A greasy groove with a charged rim poses two problems at once. The floor of this site, on the target glutathione S-transferase from Aquabacterium sp., is lined with aliphatic and aromatic side chains that reward close, oily packing. Around it stand lysines, arginines and a glutamate, which reward a partner of opposite charge and penalize one of like charge. A binder has to satisfy both, residue by residue. Every structure and verdict below is a structure prediction model's opinion of the interface, computed and not measured at the bench.

Target sequence: MNPKGYVPALEMEDGAILTEGPAIVQYLGDRKPDSGLVPPAGTSARYRLQEWLNFVSTEFHKQYSPLFNPSVPPEIKKIFAGNLERRYSWVAKTLEKQPFLMGAHFTAVDAYLFTVTNWARTVQFDLSMWPVIVDYQKRIANRPAVQKAFAAEGVKA

Starting binder sequence, the first parent sequence: QKSFEDKEDFEMFKIVAMELFSGSSSLSEDDKELVKEIVSIAKSAFGASEERLKSFVEAIKSVINQ

This is the structural model for those sequences.
């Protein structure tokens, strides 16, 4: 087993922004299984985590990207904002039933969804329509580890 | 434009890194090796500046020393 070969392989896969993020956080979770950030590899729960990671990547991350581009016409931005609206409505149903995407406990995919929900402020997308999403954001922002991650950069959670 | 996305990927990575150690009161030898690897990934995969790396290391230490 070669831990150093693991890192270069992730860097060489390209798609660095989306593919590397979800792969890197799973690698980290596997290095400290007691953290509970990812379920054990090869389990049904790990496949559920991967399902959520892929969903956040395609249905949120990819849908936000055009909204940051000033060259995209407003009518086109409305289409992507509409996609986000439908996906936030869908995810809200899950978060009405449980405090985190995988259930009772914070996992790596909550770090991902939380991060992308913070983009709403930047692109002037109104999250107040989904109080359960806003409560989810507050719940994660109040975690000590999250506060320390943001304090180290001087960035608001 | 790409720099904003790089920051966002780094933010998810930082949150996970801090959560890894949030229940720890001290570093095992495996934990110390993992911290070194996390710093290396921050530099190589996310292009973190020396200033961001310093802040990041200090944040990890503060979580561990809680």
């Amino acid at each position: 087993m070669n831990p150093k070969g693991y890192v270069p392989a992730l860097e060489m896969e390209d798609g660095a922004i989306l593919t590397e993020g979800p792969a890197i956080v799973q690698y980290l979770g596997d290095r400290k299984p007691d953290s509970g950030l990812v379920p054990p590899a090869g389990t049904s729960a790990r496949y559920r985590l991967q399902e959520w990671l892929n969903f956040v990547s395609t249905e949120f991350h990819k849908q936000y990207s055009p909204l940051f581009n000033p060259s995209v016409p407003p009518e086109i931005k409305k289409i992507f904002a509409g996609n986000l609206e439908r996906r936030y409505s869908w995810v809200a149903k899950t978060l009405e039933k449980q405090p985190f995407l995988m259930g009772a406990h914070f996992t790596a995919v909550d770090a991902y969804l939380f991060t992308v929900t913070n983009w709403a402020r930047t692109v002037q997308f109104d999250l107040s329509m989904w109080p359960v999403i806003v409560d989810y954001q507050k719940r994660i922002a109040n975690r000590p580890a999250v506060q320390k991650a943001f304090a180290a950069e001087g960035v608001k959670a | 434009q790409k720099s904003f996305e790089d920051k966002e990927d780094f933010e998810m990575f930082k949150i996970v890194a801090m959560e890894l150690f949030s229940g720890s009161s001290s570093l095992s030898e495996d934990d110390k090796e993992l911290v070194k690897e996390i710093v290396s990934i921050a530099k190589s995969a996310f292009g973190a500046s020396e200033e961001r790396l310093k802040s990041f290391v200090e944040a990890i230490k503060s979580v561990i020393n809680q």

The binder is a 66-residue bundle of three helices. Helix 1 lies along the groove, with Met12, Phe13, Ile15 and Val16 facing target residues such as Ile24, Val25, Leu28 and Ala111. Binder acids Glu19, Asp31 and Glu37 pair with target Arg143, Lys32 and Arg31. Each mutant below is compared with the parent sequence of that moment, and a mutant replaces the parent only when it is predicted to be better.

Is the V16I, S55L mutant worth synthesizing if the goal is tighter binding?

Prediction: Probably not; binding looks unchanged, and the parent sequence stays. In helix 1, Val16 packs on target Val25, Leu28 and Ala108. Ile16 keeps Val25 and Ala108 but trades Leu28 for Leu37 and Ala111. In helix 3, Ser55 packs on Ala152, while Leu55 only grazes it. The gains and losses plausibly cancel.

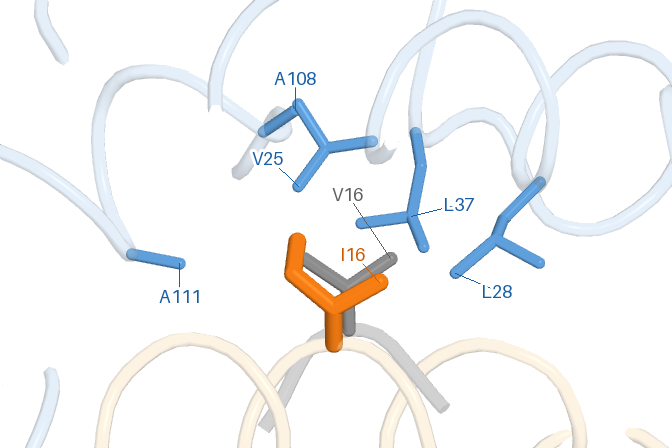
Close-up of V16I, with the old side chain in gray, the new one in orange and target residues Val25, Leu28, Leu37, Ala108 and Ala111 in blue. In every panel, a dashed line is a polar contact in that particular model; some don't hold up in repeat predictions, and the text doesn't count them.

Is E19L, together with S44A, tolerated without loss of affinity?

Prediction: No, some affinity is lost, so the parent sequence stays. Glu19, in helix 1, packs on target Leu37, Phe106 and Ala145 and forms a salt bridge with Arg143. Leu19 keeps all that packing but cannot pair with the arginine. Position 44, in helix 2, has no steady contact before, and barely brushes target Ile17 after. The missing charge pair is the likelier cause.

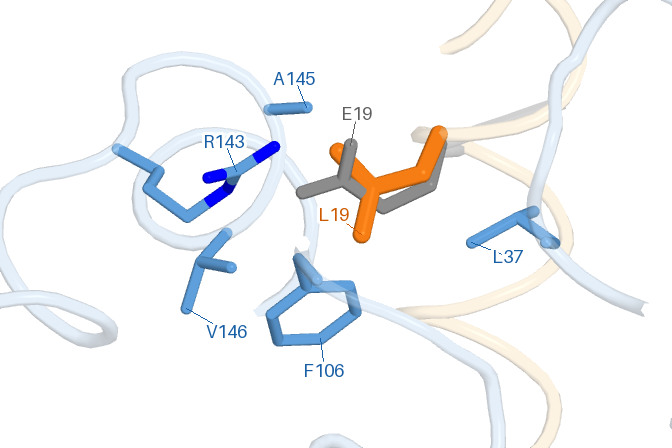
Close-up of E19L beside target residues Leu37, Phe106, Arg143, Ala145 and Val146.

Would you kindly say whether the D31Y, Q66D mutant is a gain or a loss for binding?

Prediction: Seemingly a loss; the parent sequence stays. Asp31, at helix 2, makes a salt bridge with target Lys32, whereas Tyr31 merely packs on that lysine. At the tail of the chain, Gln66 hardly meets target Lys148, and Asp66 gains a salt bridge with it. Binder Val16 also loses Leu28. Perhaps the new charge pair does not make up for the old one, though the two swaps are not separated.

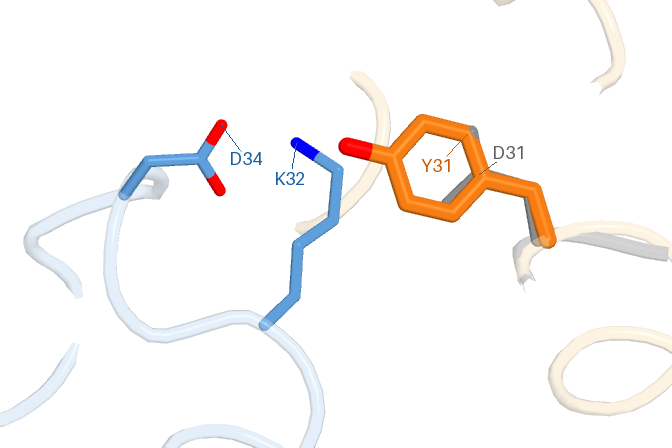
Close-up of D31Y, with target residues Lys32 and Asp34.

Good or bad for binding: Q1L with E11A?

Prediction: Neither good nor bad; the parent sequence stays. Residue 1 has no steady target contact in either form. Glu11, in helix 1, sits near target Glu153, an unfavorable meeting of like charges. Ala11 removes that repulsion but only skims Thr115, though neighboring Met12 now packs there. Relief without a real new contact may explain the flat result.

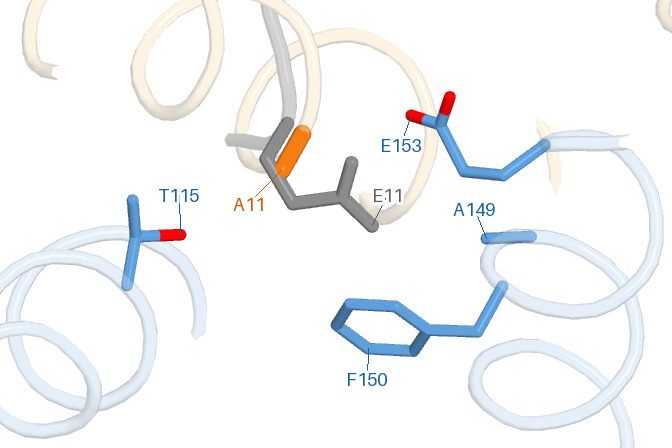
Close-up of E11A, with target residues Thr115, Ala149, Phe150 and Glu153.

Suppose E8L, M18I and S24Q were all present. Would this binder become a poorer binder of the target?

Prediction: No, a better one, and this mutant becomes the parent sequence. In helix 1, Glu8 packs on and hydrogen-bonds to target Trp119. Leu8 gives up the hydrogen bond but packs on His61, Tyr112, Thr115, Val116 and Trp119. Ile18 keeps Met18's contacts with Ala145 and Ala149, and Gln24, in the loop after helix 1, gains a hydrogen bond to Lys32. An oily side chain seems to suit the pocket around Trp119, but the three swaps share the credit.

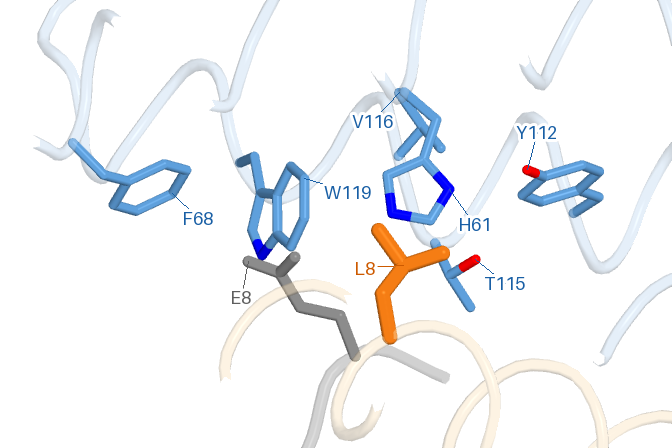
Close-up of E8L, with target residues His61, Phe68, Tyr112, Thr115, Val116 and Trp119.

Is the I15A, E37N mutant worth synthesizing if the goal is tighter binding?

Prediction: No, it probably binds far worse; the parent sequence stays. Ile15, mid-helix 1, packs on target Ala111, Phe114, Val146 and Phe150, and Ala15 just grazes Ala111 and Ala149. Glu37, in helix 2, packs on and hydrogen-bonds to Tyr27 and pairs with Arg31; Asn37 keeps only a light touch on Tyr27. The mutant probably suffers from lost bulk and lost charge together, in unknown proportion.

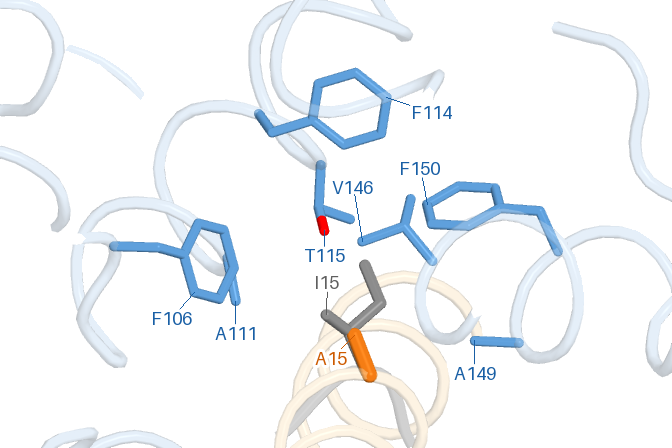
Close-up of I15A, with target residues Phe106, Ala111, Phe114, Thr115, Val146, Ala149 and Phe150.

Is the triple swap E5F, D31V, L34Y tolerated without loss of affinity?

Prediction: No, affinity drops, and the parent sequence stays. Phe5, in helix 1, still packs on target His61 but loses Glu5's hydrogen bond to Ser65. Val31 has no steady contact where Asp31 held a salt bridge with Lys32. In helix 2, Tyr34 gains a hydrogen bond to the backbone of Leu28 and keeps Arg31, but no longer packs on Lys32. The lost polar partners are a reasonable suspect, with no single swap isolated.

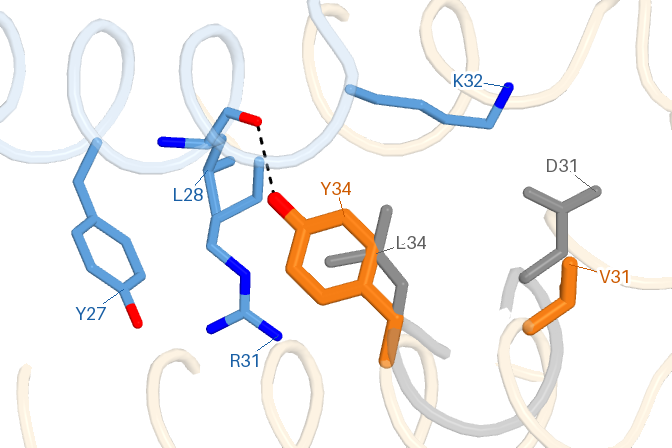
Close-up of L34Y and D31V, with target residues Tyr27, Leu28, Arg31 and Lys32.

Would you kindly say whether M12Q plus E37Q is a gain or a loss for binding?

Prediction: Seemingly a loss; the parent sequence stays. Met12, in helix 1, packs on target Gly21, Val25, Ala111 and Tyr112, and Gln12 retains only Tyr112. Gln37 still hydrogen-bonds to Tyr27 and now to Arg31, but has no charge with which to form the old salt bridge. A polar side chain at 12 looks ill-suited to an oily surface, though both positions may contribute.

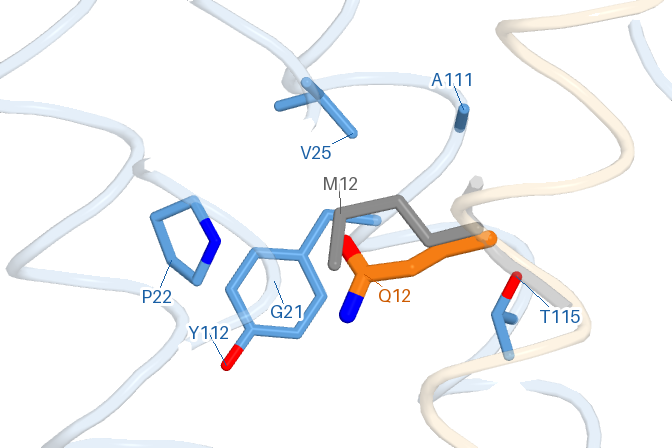
Close-up of M12Q, with target residues Gly21, Pro22, Val25, Ala111, Tyr112 and Thr115.

Good or bad for binding: E11Q with I18K?

Prediction: Bad; the parent sequence stays. Gln11 keeps the packing on target Thr115 and no longer puts a like charge near Glu153. Lys18, in helix 1, still packs on Ala145 and Ala149 and adds Lys148. Elsewhere, binder Ile41 lets go of Tyr27 and Ala59 of Lys148. A second positive charge beside Lys148 may be the cost.

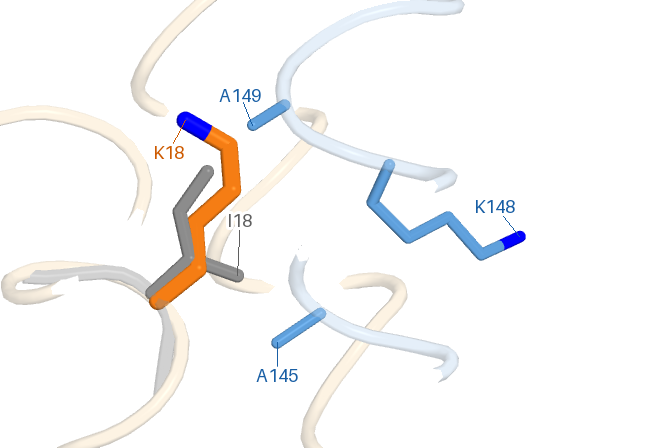
Close-up of I18K, with target residues Ala145, Lys148 and Ala149.

Suppose M12F and I18V were present. Would this binder become a poorer binder of the target?

Prediction: No, about as good as before, so the parent sequence stays. Phe12 keeps all of Met12's contacts and adds target Pro22. Val18, a smaller side chain, holds Ala145 but drops Ala149. Binder Leu8 also loses Tyr112, and Ile41 loses Tyr27. The extra reach at 12 may be offset by these losses.

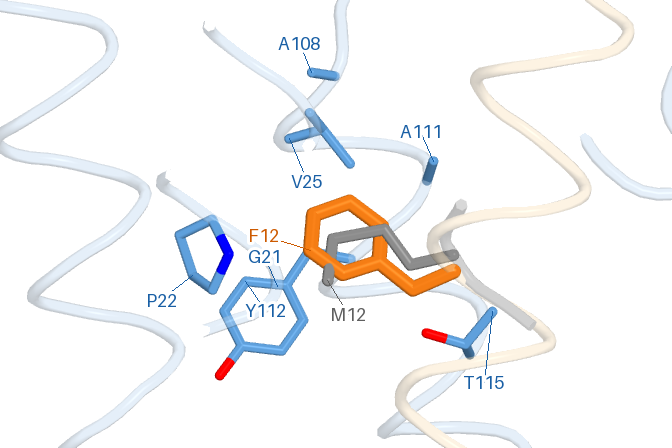
Close-up of M12F, with target residues Gly21, Pro22, Val25, Ala108, Ala111, Tyr112 and Thr115.

Is the I15R, L34Y mutant worth synthesizing if the goal is tighter binding?

Prediction: No, it probably binds worse; the parent sequence stays. Arg15 still packs on target Phe114 and Phe150 but loses Ala111 and Val146. Tyr34 keeps Arg31 and Lys32, and adds packing on Leu28 and a hydrogen bond to its backbone. Meanwhile, binder Glu37 loses its packing and hydrogen bond with Tyr27. A charged side chain among oily neighbors is a likely burden at 15, though the pair was not tested apart.

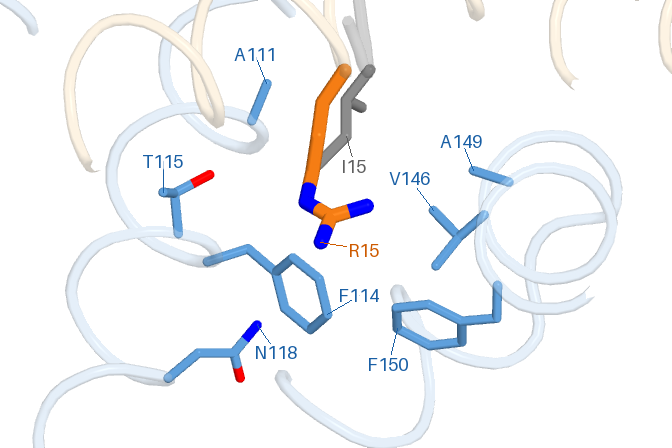
Close-up of I15R, with target residues Ala111, Phe114, Thr115, Asn118, Val146, Ala149 and Phe150.

Is the combination E19Y, Q24E, A59L tolerated without loss of affinity?

Prediction: No, a great deal of affinity is lost, and the parent sequence stays. Tyr19 still packs on target Leu37 and Phe106 but forfeits Ala145 and the salt bridge with Arg143. Glu24 turns a hydrogen bond to Lys32 into a salt bridge. In helix 3, Leu59 exchanges Lys148 for Ala149, while binder Val63 also leaves Lys148. The broken pair at 19 probably matters, but it cannot be given the whole blame.

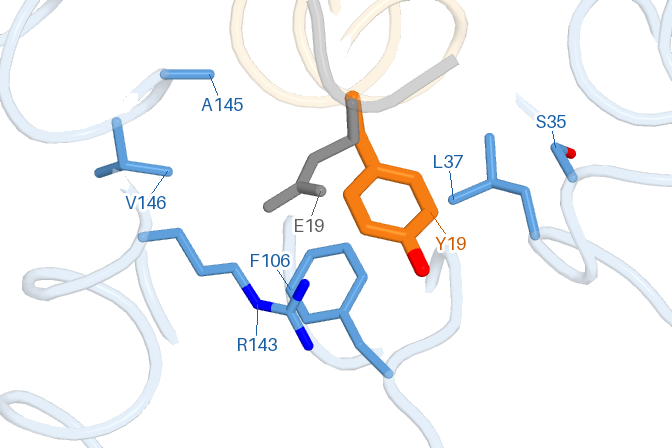
Close-up of E19Y, with target residues Ser35, Leu37, Phe106, Arg143, Ala145 and Val146.

Would you kindly say whether F13M together with E19W is a gain or a loss for binding?

Prediction: Seemingly a loss, and a large one; the parent sequence stays. Phe13, in helix 1, packs on target Ile24 and Leu28, whereas Met13 only skims Val25 and Leu28. Trp19 packs on Phe106, Ile140 and Arg143, but drops Leu37, Ala145 and the salt bridge. Several neighbors shift too: binder Val16 loses Ala108 and Leu20 loses Leu28. Bulk at 19 seems no substitute for charge, with F13M a possible accomplice.

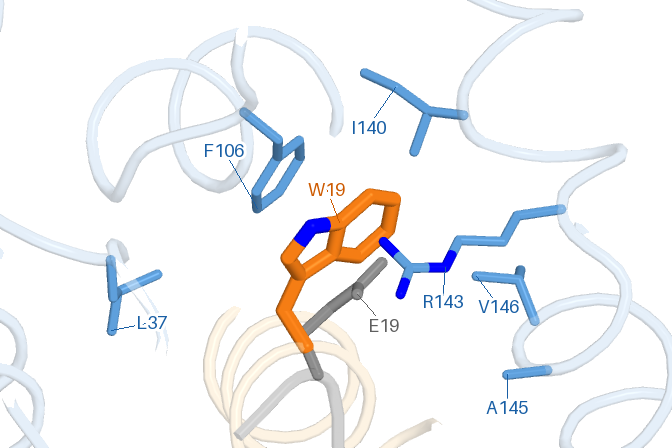
Close-up of E19W, with target residues Leu37, Phe106, Ile140, Arg143, Ala145 and Val146.

Good or bad for binding: D9Y with V63I?

Prediction: Good, and this mutant becomes the parent sequence. Asp9, in helix 1, packs on target Gly21 and hydrogen-bonds to its backbone. Tyr9 gives up that bond and packs on Gly21, Pro22, His61 and Tyr112. In helix 3, Ile63 keeps Ala145 and Lys148 and adds Pro144. Binder Glu5 and Ser62 also gain hydrogen bonds, to His61 and Lys148. The larger oily contact area is a plausible reason, shared between the swaps.

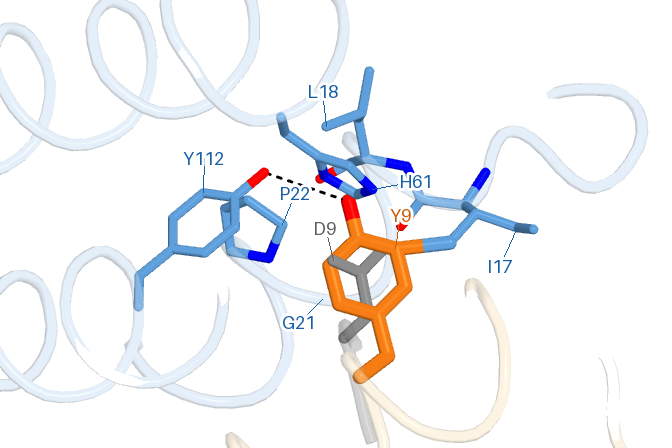
Close-up of D9Y, with target residues Ile17, Leu18, Gly21, Pro22, His61 and Tyr112.

Suppose E19Y and D31R were present. Would this binder become a poorer binder of the target?

Prediction: Yes, a much poorer one; the parent sequence stays. The model cannot settle on a reliable placement for this mutant, so there are no new contacts to read. What is known is what the parent has: Glu19 paired with target Arg143 and Asp31 with Lys32. Both acids disappear, and Arg31 would bring positive charge towards a lysine, which may be part of the trouble.

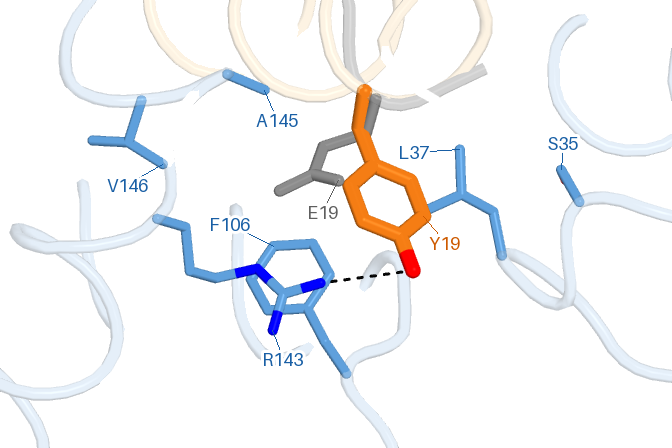
Close-up of E19Y, here modelled alongside D31R, with target residues Ser35, Leu37, Phe106, Arg143, Ala145 and Val146.

Is the E11M, A59L mutant worth synthesizing if the goal is tighter binding?

Prediction: No, it probably binds worse; the parent sequence stays. Met11 looks helpful by itself, packing on target Thr115, Ala149, Phe150 and Glu153, where Glu11 scarcely meets the first three. But Leu59 only grazes Lys148, which Ala59 packs against, and nearby Ser62 loses both its packing and its hydrogen bond with that lysine. Loosened contacts along helix 3 may outweigh the gain at 11.

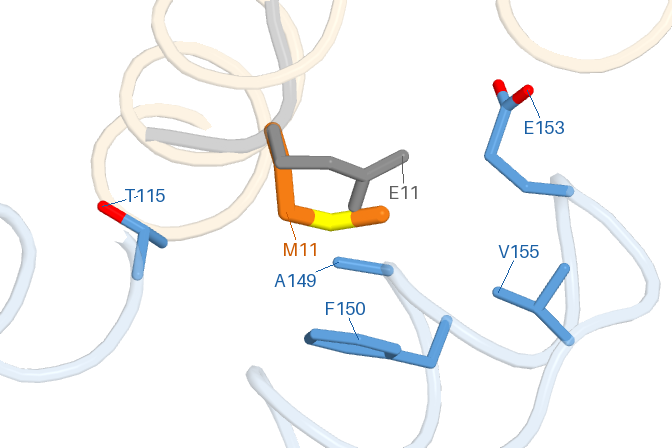
Close-up of E11M, with target residues Thr115, Ala149, Phe150, Glu153 and Val155.

Is E5D, joined by E11R, tolerated without loss of affinity?

Prediction: Yes, and affinity even improves; this mutant becomes the parent sequence. Arg11 packs on target Thr115 and Phe150, hydrogen-bonds to Asn118 and forms a salt bridge with Glu153. Asp5 keeps the hydrogen bond to His61 but loses Ser65 and the packing on His61. Binder Arg52 gives up its own salt bridge with Glu153. Opposite charge at 11 is the likely benefit, although E5D is not tested alone.

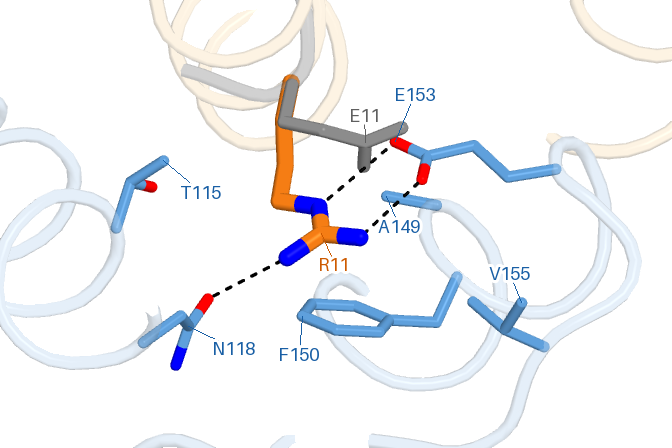
Close-up of E11R, with target residues Thr115, Asn118, Ala149, Phe150, Glu153 and Val155.

Would you kindly say whether the F4L, I18T, A42G mutant is a gain or a loss for binding?

Prediction: Seemingly a loss; the parent sequence stays. Phe4, at the start of helix 1, packs on target Phe68 and Trp119, and Leu4 keeps only Phe68. Thr18 gains a hydrogen bond to the backbone of Ala145 but no longer packs on Lys148. Position 42, in helix 2, touches nothing steadily in either form. Trading an aromatic ring for a smaller side chain beside Trp119 may hurt, but the swaps are not separated.

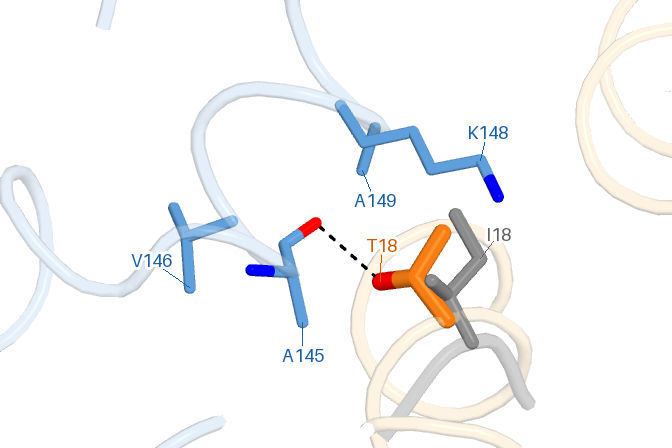
Close-up of I18T, with target residues Ala145, Val146, Lys148 and Ala149.

Good or bad for binding: L8P, Y9M and M12F together?

Prediction: Bad; the parent sequence stays. Pro8 retains only target Trp119 of Leu8's five partners. Met9 keeps Gly21, His61 and Tyr112 but loses Pro22, and Phe12 exchanges Gly21 for Thr115. Binder Phe4 loses Phe68, and Asp5 its hydrogen bond to His61. Proline fits poorly inside a helix, which may explain the spreading losses, though three swaps act at once.

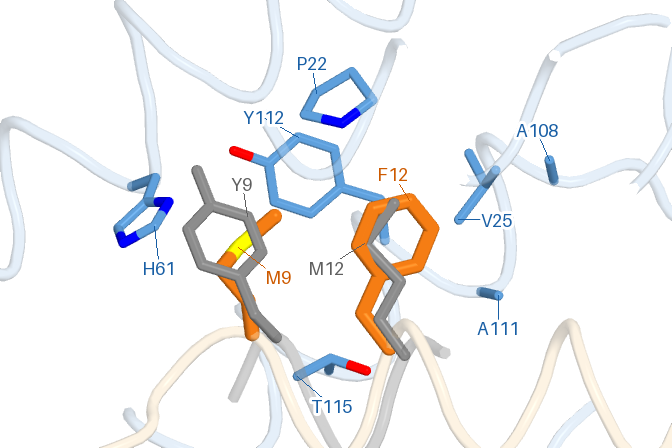
Close-up of M12F and Y9M, with target residues Pro22, Val25, His61, Ala108, Ala111, Tyr112 and Thr115.

The overall best is therefore the parent sequence that already carries E5D, E8L, D9Y, E11R, M18I, S24Q and V63I. It is predicted to be far better than the starting binder, and the model is confident of its interface.

Final binder sequence: QKSFDDKLYFRMFKIVAIELFSGQSSLSEDDKELVKEIVSIAKSAFGASEERLKSFVEAIKSIINQ

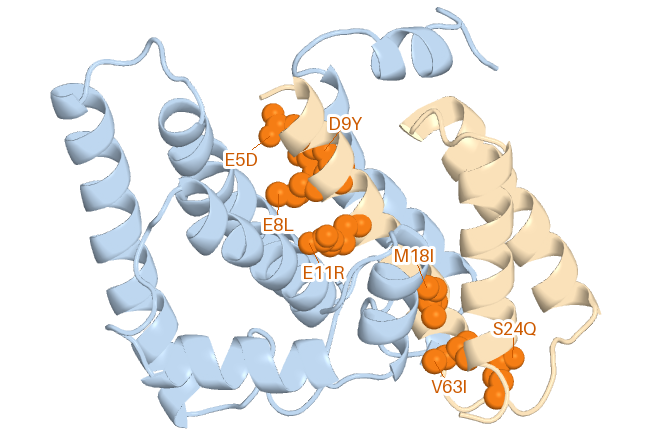
The whole final complex, with the target in pale blue, the binder in pale orange and the side chains that differ from the start shown as orange spheres.

What does this target want from a binder? The predictions favor a helix 1 with an oily face. Leu8 and Tyr9 arrive in improved mutants and cover the surface around target Trp119, His61, Tyr112 and Pro22. Position 12 calls for an oily side chain: Met serves, Phe looks neutral in one mutant, and Gln appears in a worse one. Ile15 belongs among oily neighbors, since both Ala and Arg there accompany losses. Position 18 accepts Met, Ile or Val, while Lys and Thr appear only in worse mutants.

On the rim, charge should be matched. Glu19 facing Arg143 is the most consistent lesson: Leu, Tyr and Trp all come with losses, even when packing survives. Asp31 facing Lys32 and Glu37 facing Arg31 and Tyr27 also seem worth keeping. At position 11, near Glu153, Arg is favored, and simply removing the acid brings no predicted gain.

The predictions advise against proline within helix 1, positive charge near Lys32 or Lys148, and the larger Leu at position 59, which appears only in losing company. Most of these swaps were tested in groups, so each lesson is a lead to be tested singly, not a settled rule.